# Side-chain changes in a minibinder against ribosomal protein S18-alanine N-acetyltransferase

The starting design was a 93-residue minibinder modelled against ribosomal protein S18-alanine N-acetyltransferase from Desulfosediminicola. All structures were predicted, and the binding outcomes were scored from their interfaces rather than measured.

Target sequence: MNIRNMAPEDCGAISIIEQESPSPWTPAQILAELPLPESIVLVSTDDDGNINGWCCSRYCGPEAELLKIAVAASERRKGVAQKLLRVLIKKLAAVNVSSLFLEVRSKNEPACKFYCSQGFAQVGERAGYYANPRDNALIYRKELLYIDG

Starting sequence: SVEELARALVDDYIAENVKNASAEVTVVVDGDKVSYKLRLTIDGVVVDDTVTLPKPAGATDAEVARAVFFQIRNRIQRVASGTDEGPRDVEFQ

Co-folded model of the target and the binder:
């Protein structure tokens, strides 16, 4: 398993992963992140070089937001999401980001437990953010320890 | 005040980054919590947002306002880029 920056030719494989999500990004939305100056977009590849996960973040000064993280259904429970986050955090720390934020459905208990296990803590709540079904967003934050220097 | 500082940050951000947009922000500080209500209008479409955050002991009004602003800025960016309600759920299984 290897983590690297997304290249434009990865978009097709990422789009296949996205179709497994209830709220897929379009190929145009995925590609639009690449030229943005304060965006970090990563892919995970298996031992055969096939893409099995991706994530996307944006940062502004010392704060960043994880916008998307997804793992192919056939490749889950192999540590792909954990590895993506670990590499993302190193890259964000290298550009002087000190806080990484994300939002998750309050009723998505497995995701909430995963983020807690990765050192995120709940710091807020956004009322009624999600639809179908209606749910609040819990706001999580992780402090990035490699930042100062 | 926290509200005045947050409004200034939001207004400056919108003026520099978002066409045909306006925001109405109210902020309530209550002990160890801060809550805000946002009514965002972009191209005539209205979006309401209500968020509650912790207020650390000893935080200055400027620090609290910046935390409020960061959450509002994130929501504005999502609405403006068409990624609001999008892919923030993560499948980990």
């Amino acid at each position: 398993m290897n983590i690297r920056n997304m290249a434009p030719e990865d978009c097709g494989a990422i789009s296949i992963i996205e179709q497994e999500s209830p709220s897929p990004w379009t190929p145009a939305q995925i590609l639009a992140e690449l030229p943005l100056p304060e965006s970090i977009v990563l892919v995970s590849t298996d031992d055969d070089g096939n893409i099995n996960g991706w994530c996307c973040s944006r940062y502004c000064g010392p704060e960043a937001e994880l916008l998307k993280i997804a793992v192919a259904a056939s490749e889950r429970r192999k540590g792909v999401a954990q590895k993506l986050l670990r590499v993302l955090i190193k890259k964000l720390a290298a550009v002087n980001v000190s806080s990484l934020f994300l939002e998750v459905r309050s009723k998505n208990e497995p995701a909430c437990k995963f983020y807690c296990s990765q050192g995120f803590a709940q710091v807020g709540e956004r009322a009624g953010y999600y639809a179908n079904p209606r749910d609040n967003a819990l706001i999580y934050r992780k402090e990035l320890l490699y930042i100062d220097g | 005040s926290v509200e005045e500082l947050a409004r200034a940050l939001v207004d400056d951000y919108i003026a520099e980054n978002v066409k045909n947009a306006s925001a109405e922000v109210t902020v309530v500080v209550d002990g160890d919590k801060v809550s805000y209500k946002l009514r965002l209008t972009i191209d005539g479409v209205v979006v309401d947002d209500t968020v509650t955050l912790p207020k650390p002991a000893g935080a200055t009004d400027a620090e609290v306002a910046r935390a409020v602003f960061f959450q509002i800025r994130n929501r504005i960016q999502r609405v403006a880029s068409g990624t609001d309600e999008g892919p923030r759920d993560v499948e980990f299984q």

The binder's third strand ran alongside the target, with T50 and T52 forming backbone hydrogen bonds to target A127 and E125. Binder Y36, D49, V51 and Q71 surrounded target R126. The second helix presented R66 and R78 to target glutamates E63, E65 and E103, while the tail reached target Y129, R105 and beyond. Each candidate was compared with the parent sequence, the best design up to that point.

## 1. Positions 49, 70 and 92

The first candidate combined D to P at position 49, F to L at position 70 and F to Y at position 92. Computed binding went down sharply, and no reliable complex emerged. Proline could not replace the aspartate's salt bridge to target R126, although either aromatic change may also have contributed.

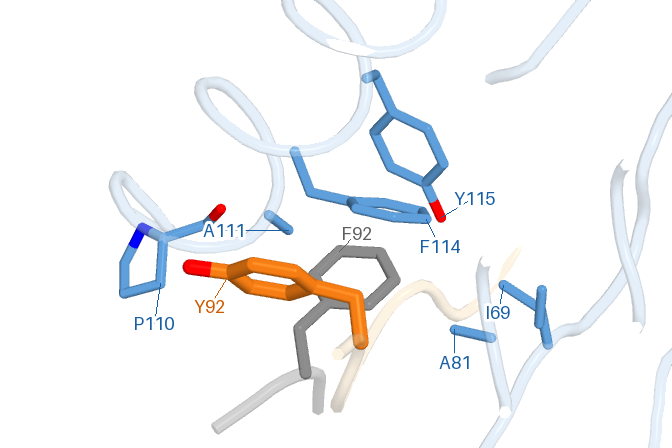
F to Y at position 92 near target A81, A111 and F114, with the old side chain gray, the new one orange and target residues blue. These views use one predicted model apiece and draw its polar contacts as dashes; the text counts only contacts that most of the models share.

## 2. Positions 75, 89 and 92

Together, R to H at position 75, D to R at position 89 and F to L at position 92 were predicted to diminish binding greatly. H75 only grazed target Y129, R89 gave up the aspartate's salt bridge to target R105, and L92 no longer reached target A81. The parent sequence was retained.

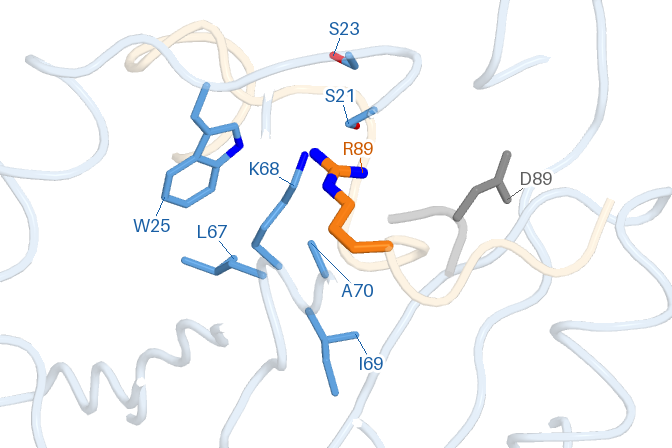
D to R at position 89 near target S23, W25, L67 and K68, with the old binder overlaid on the new pose.

## 3. Positions 53 and 71

With L to Y at position 53 and Q to E at position 71, computed binding fell steeply. The strand leucine had lain at the fringe of target V123 and I139, and the helix glutamine had hydrogen-bonded to target R126. The placement was too uncertain to show what either replacement did.

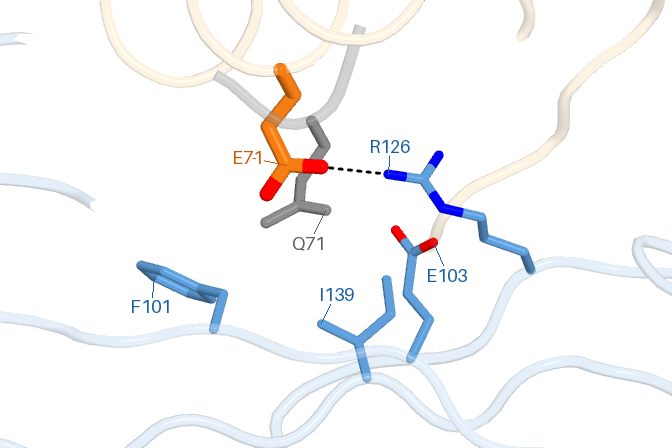
Q to E at position 71 near target E103, R126 and I139.

## 4. Position 54

P to N at position 54 was predicted to boost binding greatly. Both residues rested against target V123, but asparagine added a backbone-to-backbone hydrogen bond with it. Proline lacks an amide hydrogen, so its removal probably let the strand pairing extend. This candidate became the parent sequence.

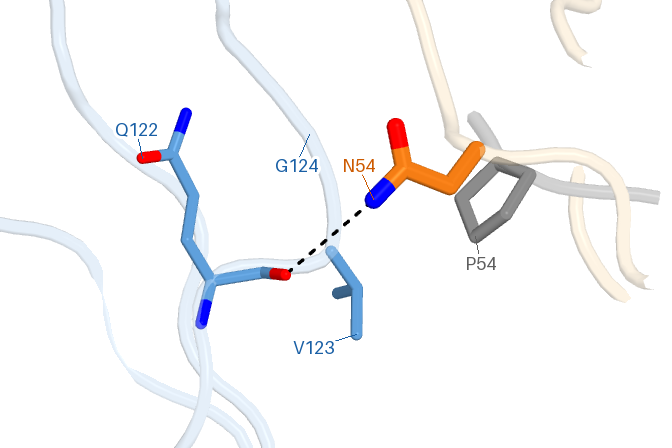
P to N at position 54 beside target Q122, V123 and G124.

## 5. Position 53

After L to R at position 53, computed binding went down. The arginine reached target F101, but binder Y36 and Q71 lost their hydrogen bonds to target R126. A long, charged side chain may have unsettled the junction between the binder's strand and helix.

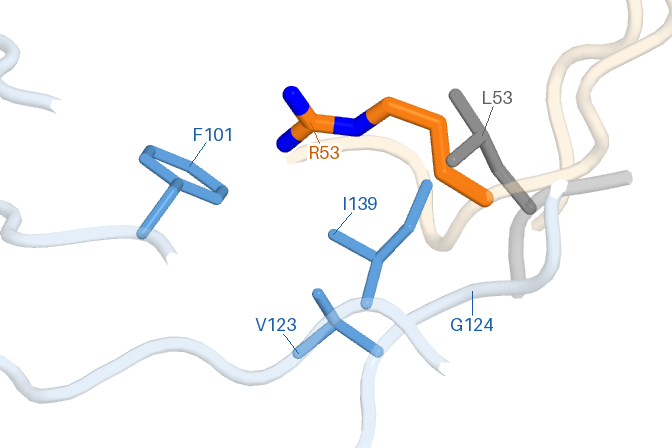
L to R at position 53 near target F101, V123 and I139.

## 6. Position 78

Changing R to P at position 78 was predicted to diminish binding. The arginine had formed salt bridges with target E65 and E103 and a hydrogen bond with target Y129. Proline made no lasting contact and may also have distorted the second helix.

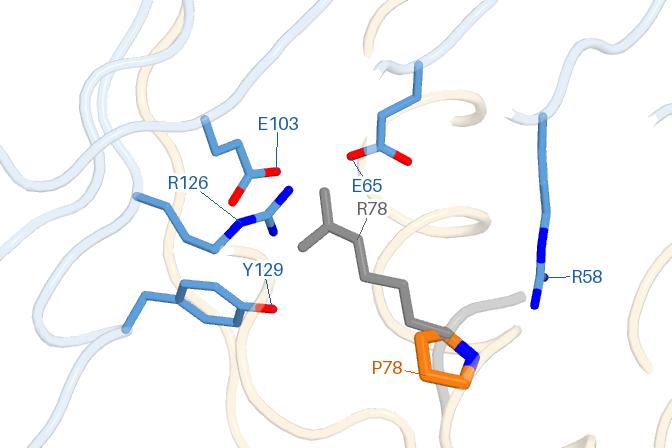
R to P at position 78 near target E65, E103 and Y129.

## 7. Position 51

V to N at position 51 brought a large drop in computed binding. Asparagine still lay against target R126 and even gained a hydrogen bond to the backbone of target E125. The contacts did not explain the drop, though valine's nonpolar surface and preference for strands may have mattered.

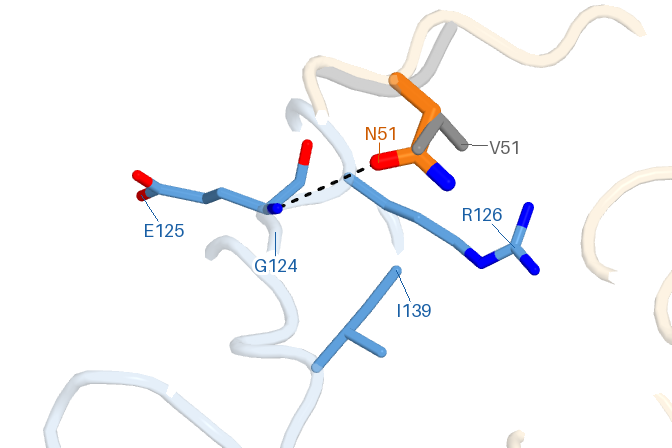
V to N at position 51 beside target E125, R126 and I139.

## 8. Positions 85 and 87

E to T at position 85 and P to F at position 87 left computed binding essentially unchanged. Both original residues, in the short third helix, had only brushed target W25. Threonine made no persistent contact, while phenylalanine met target P22 and S23 without evident benefit. Neither change was kept.

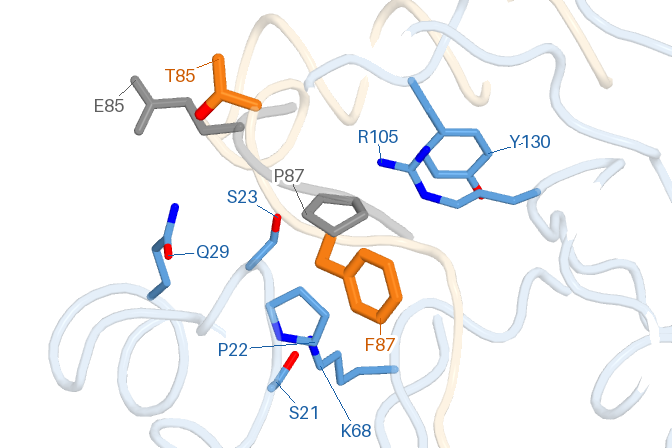
E to T at position 85 and P to F at position 87 near target P22, S23 and Y130.

## 9. Positions 49 and 75

Pairing D to N at position 49 with R to H at position 75 lowered computed binding. The salt bridge to target R126 became a neutral hydrogen bond. Histidine removed a positive charge near that arginine but largely gave up contact with target Y129. Either loss could have been responsible.

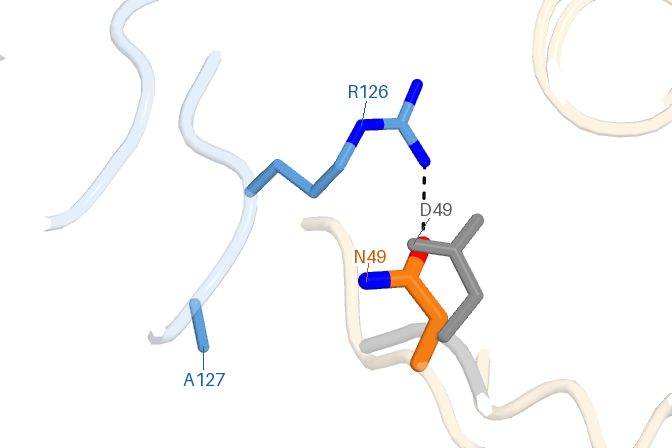
D to N at position 49 beside target R126 and A127.

## 10. Positions 54, 87 and 89

This candidate carried N to K at position 54, P to S at position 87 and D to R at position 89. Computed binding went up. K54 kept the backbone pairing with target V123 and added a hydrogen bond to the backbone of target Q122. S87 and R89 made no stable contacts, but the binder shifted, bringing its E85 against target Y129 and Y130. No single change could be credited, and all three entered the parent sequence.

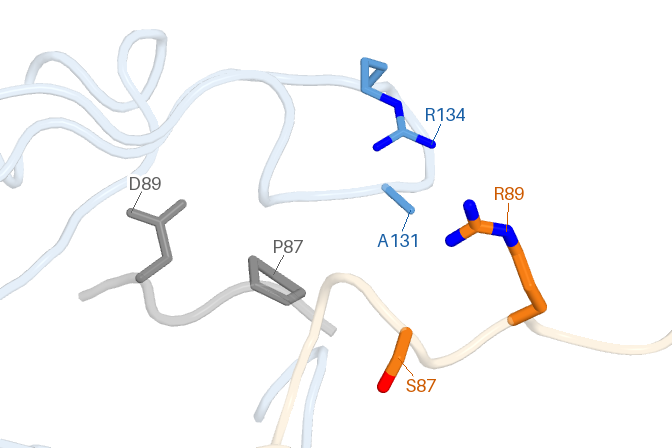
P to S at position 87 and D to R at position 89 with target A131 and R134, the old binder overlaid on the new pose.

## 11. Position 86

G to S at position 86 was predicted to have little effect on binding. The backbone hydrogen bond to target Y129 survived, as suits an interaction that needs no side chain, although binder D84 lost its bond to that tyrosine. Glycine was retained.

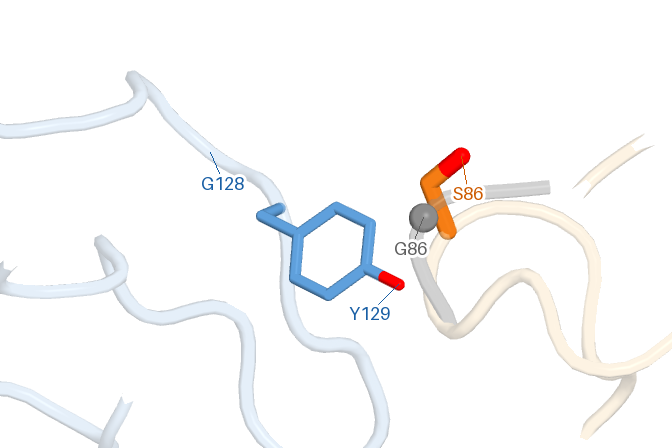
G to S at position 86 beside target G128 and Y129.

## 12. Positions 70 and 86

F to R at position 70 and G to F at position 86 were together predicted to diminish binding. R70 gained a salt bridge to target E63 but lost contact with target A64. F86 lay against target Y130 and A131 without the backbone bond to Y129. The binder also moved, leaving the cause unresolved.

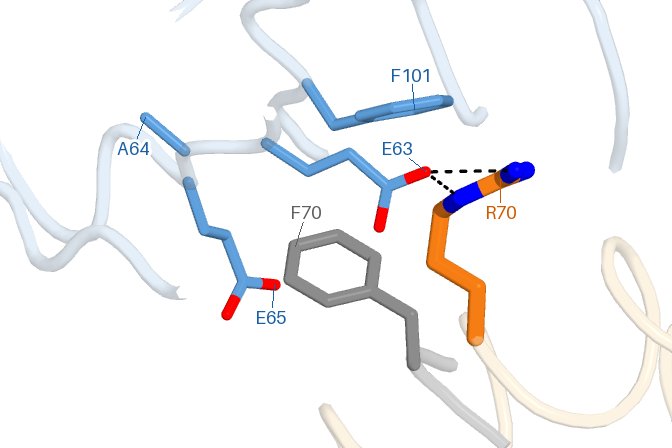
F to R at position 70 near target E63, A64 and F101.

## 13. Positions 49 and 53

With D to Q at position 49 and L to A at position 53, computed binding went down markedly. Glutamine bonded to the backbone of target A127 but could not keep the salt bridge to target R126. Alanine withdrew from target I139, and neighbouring binder K54 lost its packing against target V123.

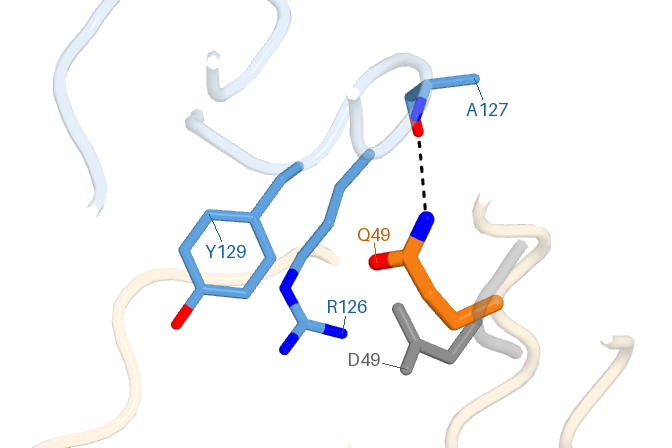
D to Q at position 49 near target R126, A127 and Y129.

## 14. Positions 51, 54 and 77

The changes were V to I at position 51, K to Y at position 54 and Q to V at position 77, and computed binding declined. I51 gained contact with target I139, and Y54 preserved the strand pairing. However, hydrogen bonds to target Q122 from position 54 and to target R58 from position 77 disappeared, perhaps outweighing the added packing.

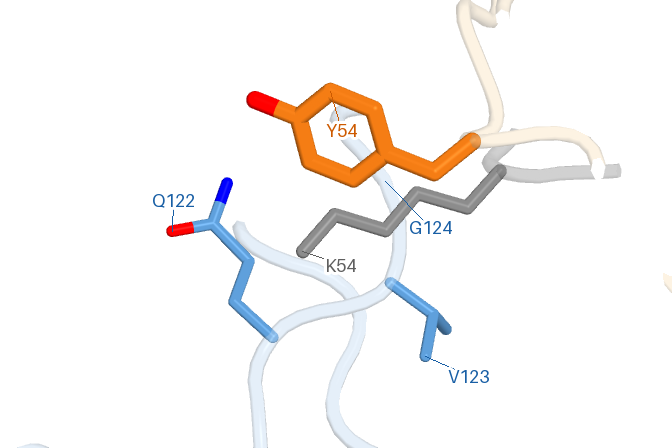
K to Y at position 54 beside target Q122, V123 and G124.

## 15. Position 49

On its own, D to I at position 49 was predicted to diminish binding severely, and the binder could not be placed with confidence. Isoleucine offered no charge to pair with target R126. Every candidate that replaced this aspartate had fared worse, suggesting that the salt bridge anchored the strand.

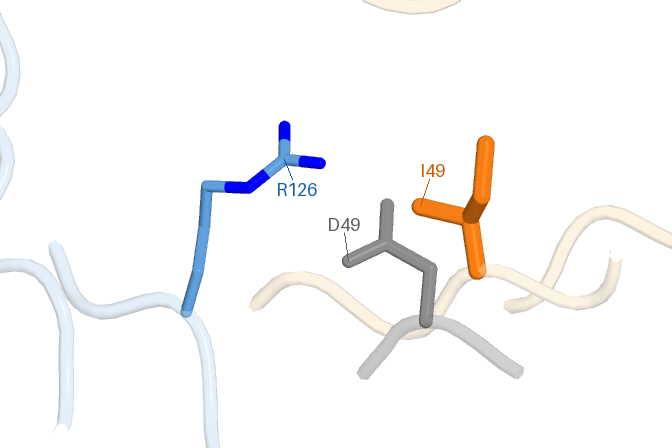
D to I at position 49 beside target R126.

## 16. Positions 78 and 84

R to N at position 78 and D to E at position 84 sent computed binding far down. The short, neutral asparagine lost both salt bridges to target E65 and E103. Both positions lost their hydrogen bonds to target Y129, and the binder shifted. This agreed with candidate 6, although the change at position 84 may have shared responsibility.

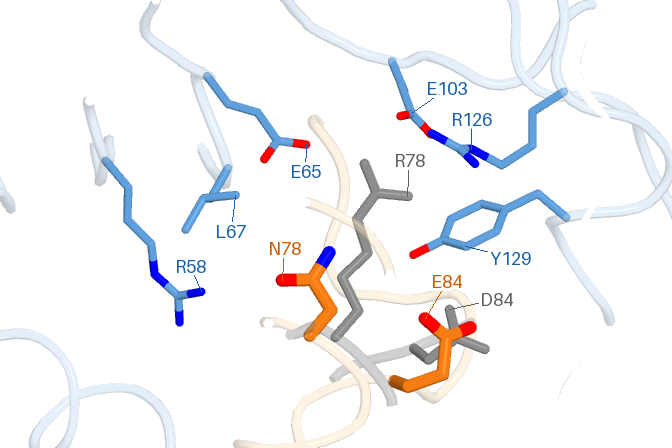
R to N at position 78 and D to E at position 84 near target E65, E103 and Y129.

## 17. Positions 70 and 77

F to V at position 70 and Q to R at position 77 were jointly predicted to boost binding. The smaller valine still met target E63 and F101. Binder R77 stayed against target R58, added a salt bridge to target E38 and bonded to the backbone of target Y59. Binder R73 also gained a salt bridge to target E63. Better charge pairing plausibly offset the lost bond between binder Q71 and target R126. Both changes were carried forward.

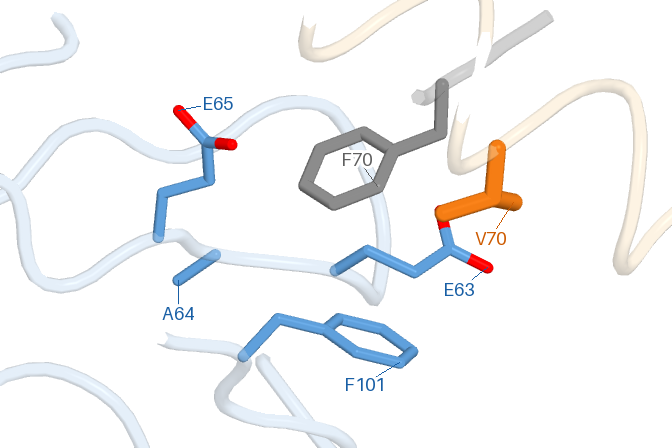
F to V at position 70 near target E63, A64 and F101.

## 18. Positions 53, 73 and 74

Combining L to Y at position 53, R to K at position 73 and N to A at position 74 caused a large fall in computed binding. K73 preserved the contacts with target C60 and E63, but A74 drew back from target E65. Y53 gained nothing, and binder K54 lost its bond to target Q122 and its packing against target V123. The changes' separate effects remained unknown.

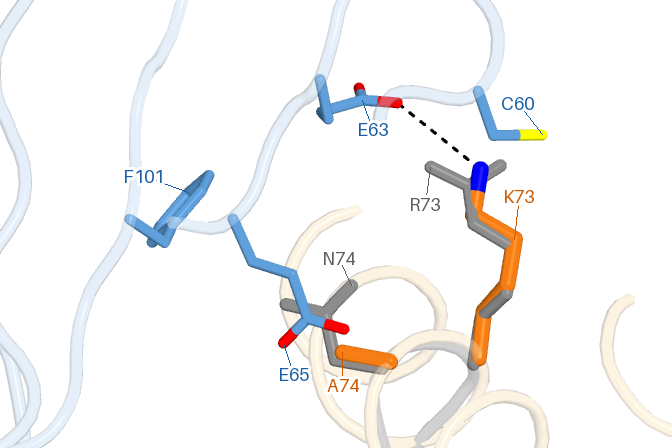
R to K at position 73 and N to A at position 74 near target C60, E63 and E65.

## Final design and target preferences

Candidate 17 was the best overall, with a confidently modelled interface and far stronger predicted binding than the starting design. It differed from the start by K54, V70, R77, S87 and R89.

Final sequence: SVEELARALVDDYIAENVKNASAEVTVVVDGDKVSYKLRLTIDGVVVDDTVTLKKPAGATDAEVARAVFVQIRNRIRRVASGTDEGSRRVEFQ

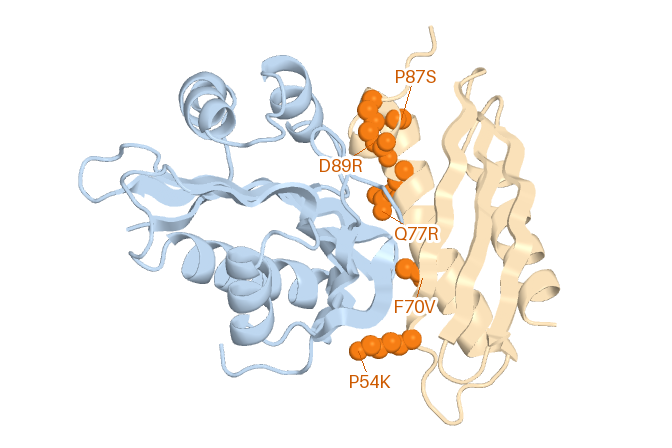
The final complex, with the target pale blue, the binder pale orange and side chains that differ from the start as orange spheres.

The predictions favored a binder strand paired with target residues 123 to 127, with a backbone amide available at position 54. Beside target R126, they favored aspartate at position 49 and valine at position 51. Leucine was best left at position 53 despite its slight contact.

On the second helix, they favored arginines facing the target's glutamates: R78 against E65 and E103 and, with less direct evidence, R77 against E38 and R73 against E63. Valine sufficed at position 70 alongside R77. Binder R75, R78, D84 and E85 gathered around target Y129, whereas positions 86 and 87 tolerated some variation.

The predictions argued against proline at position 54 or 78, a neutral residue at 49, asparagine at 51 and arginine at 53. An added contact alone did not reliably raise computed binding.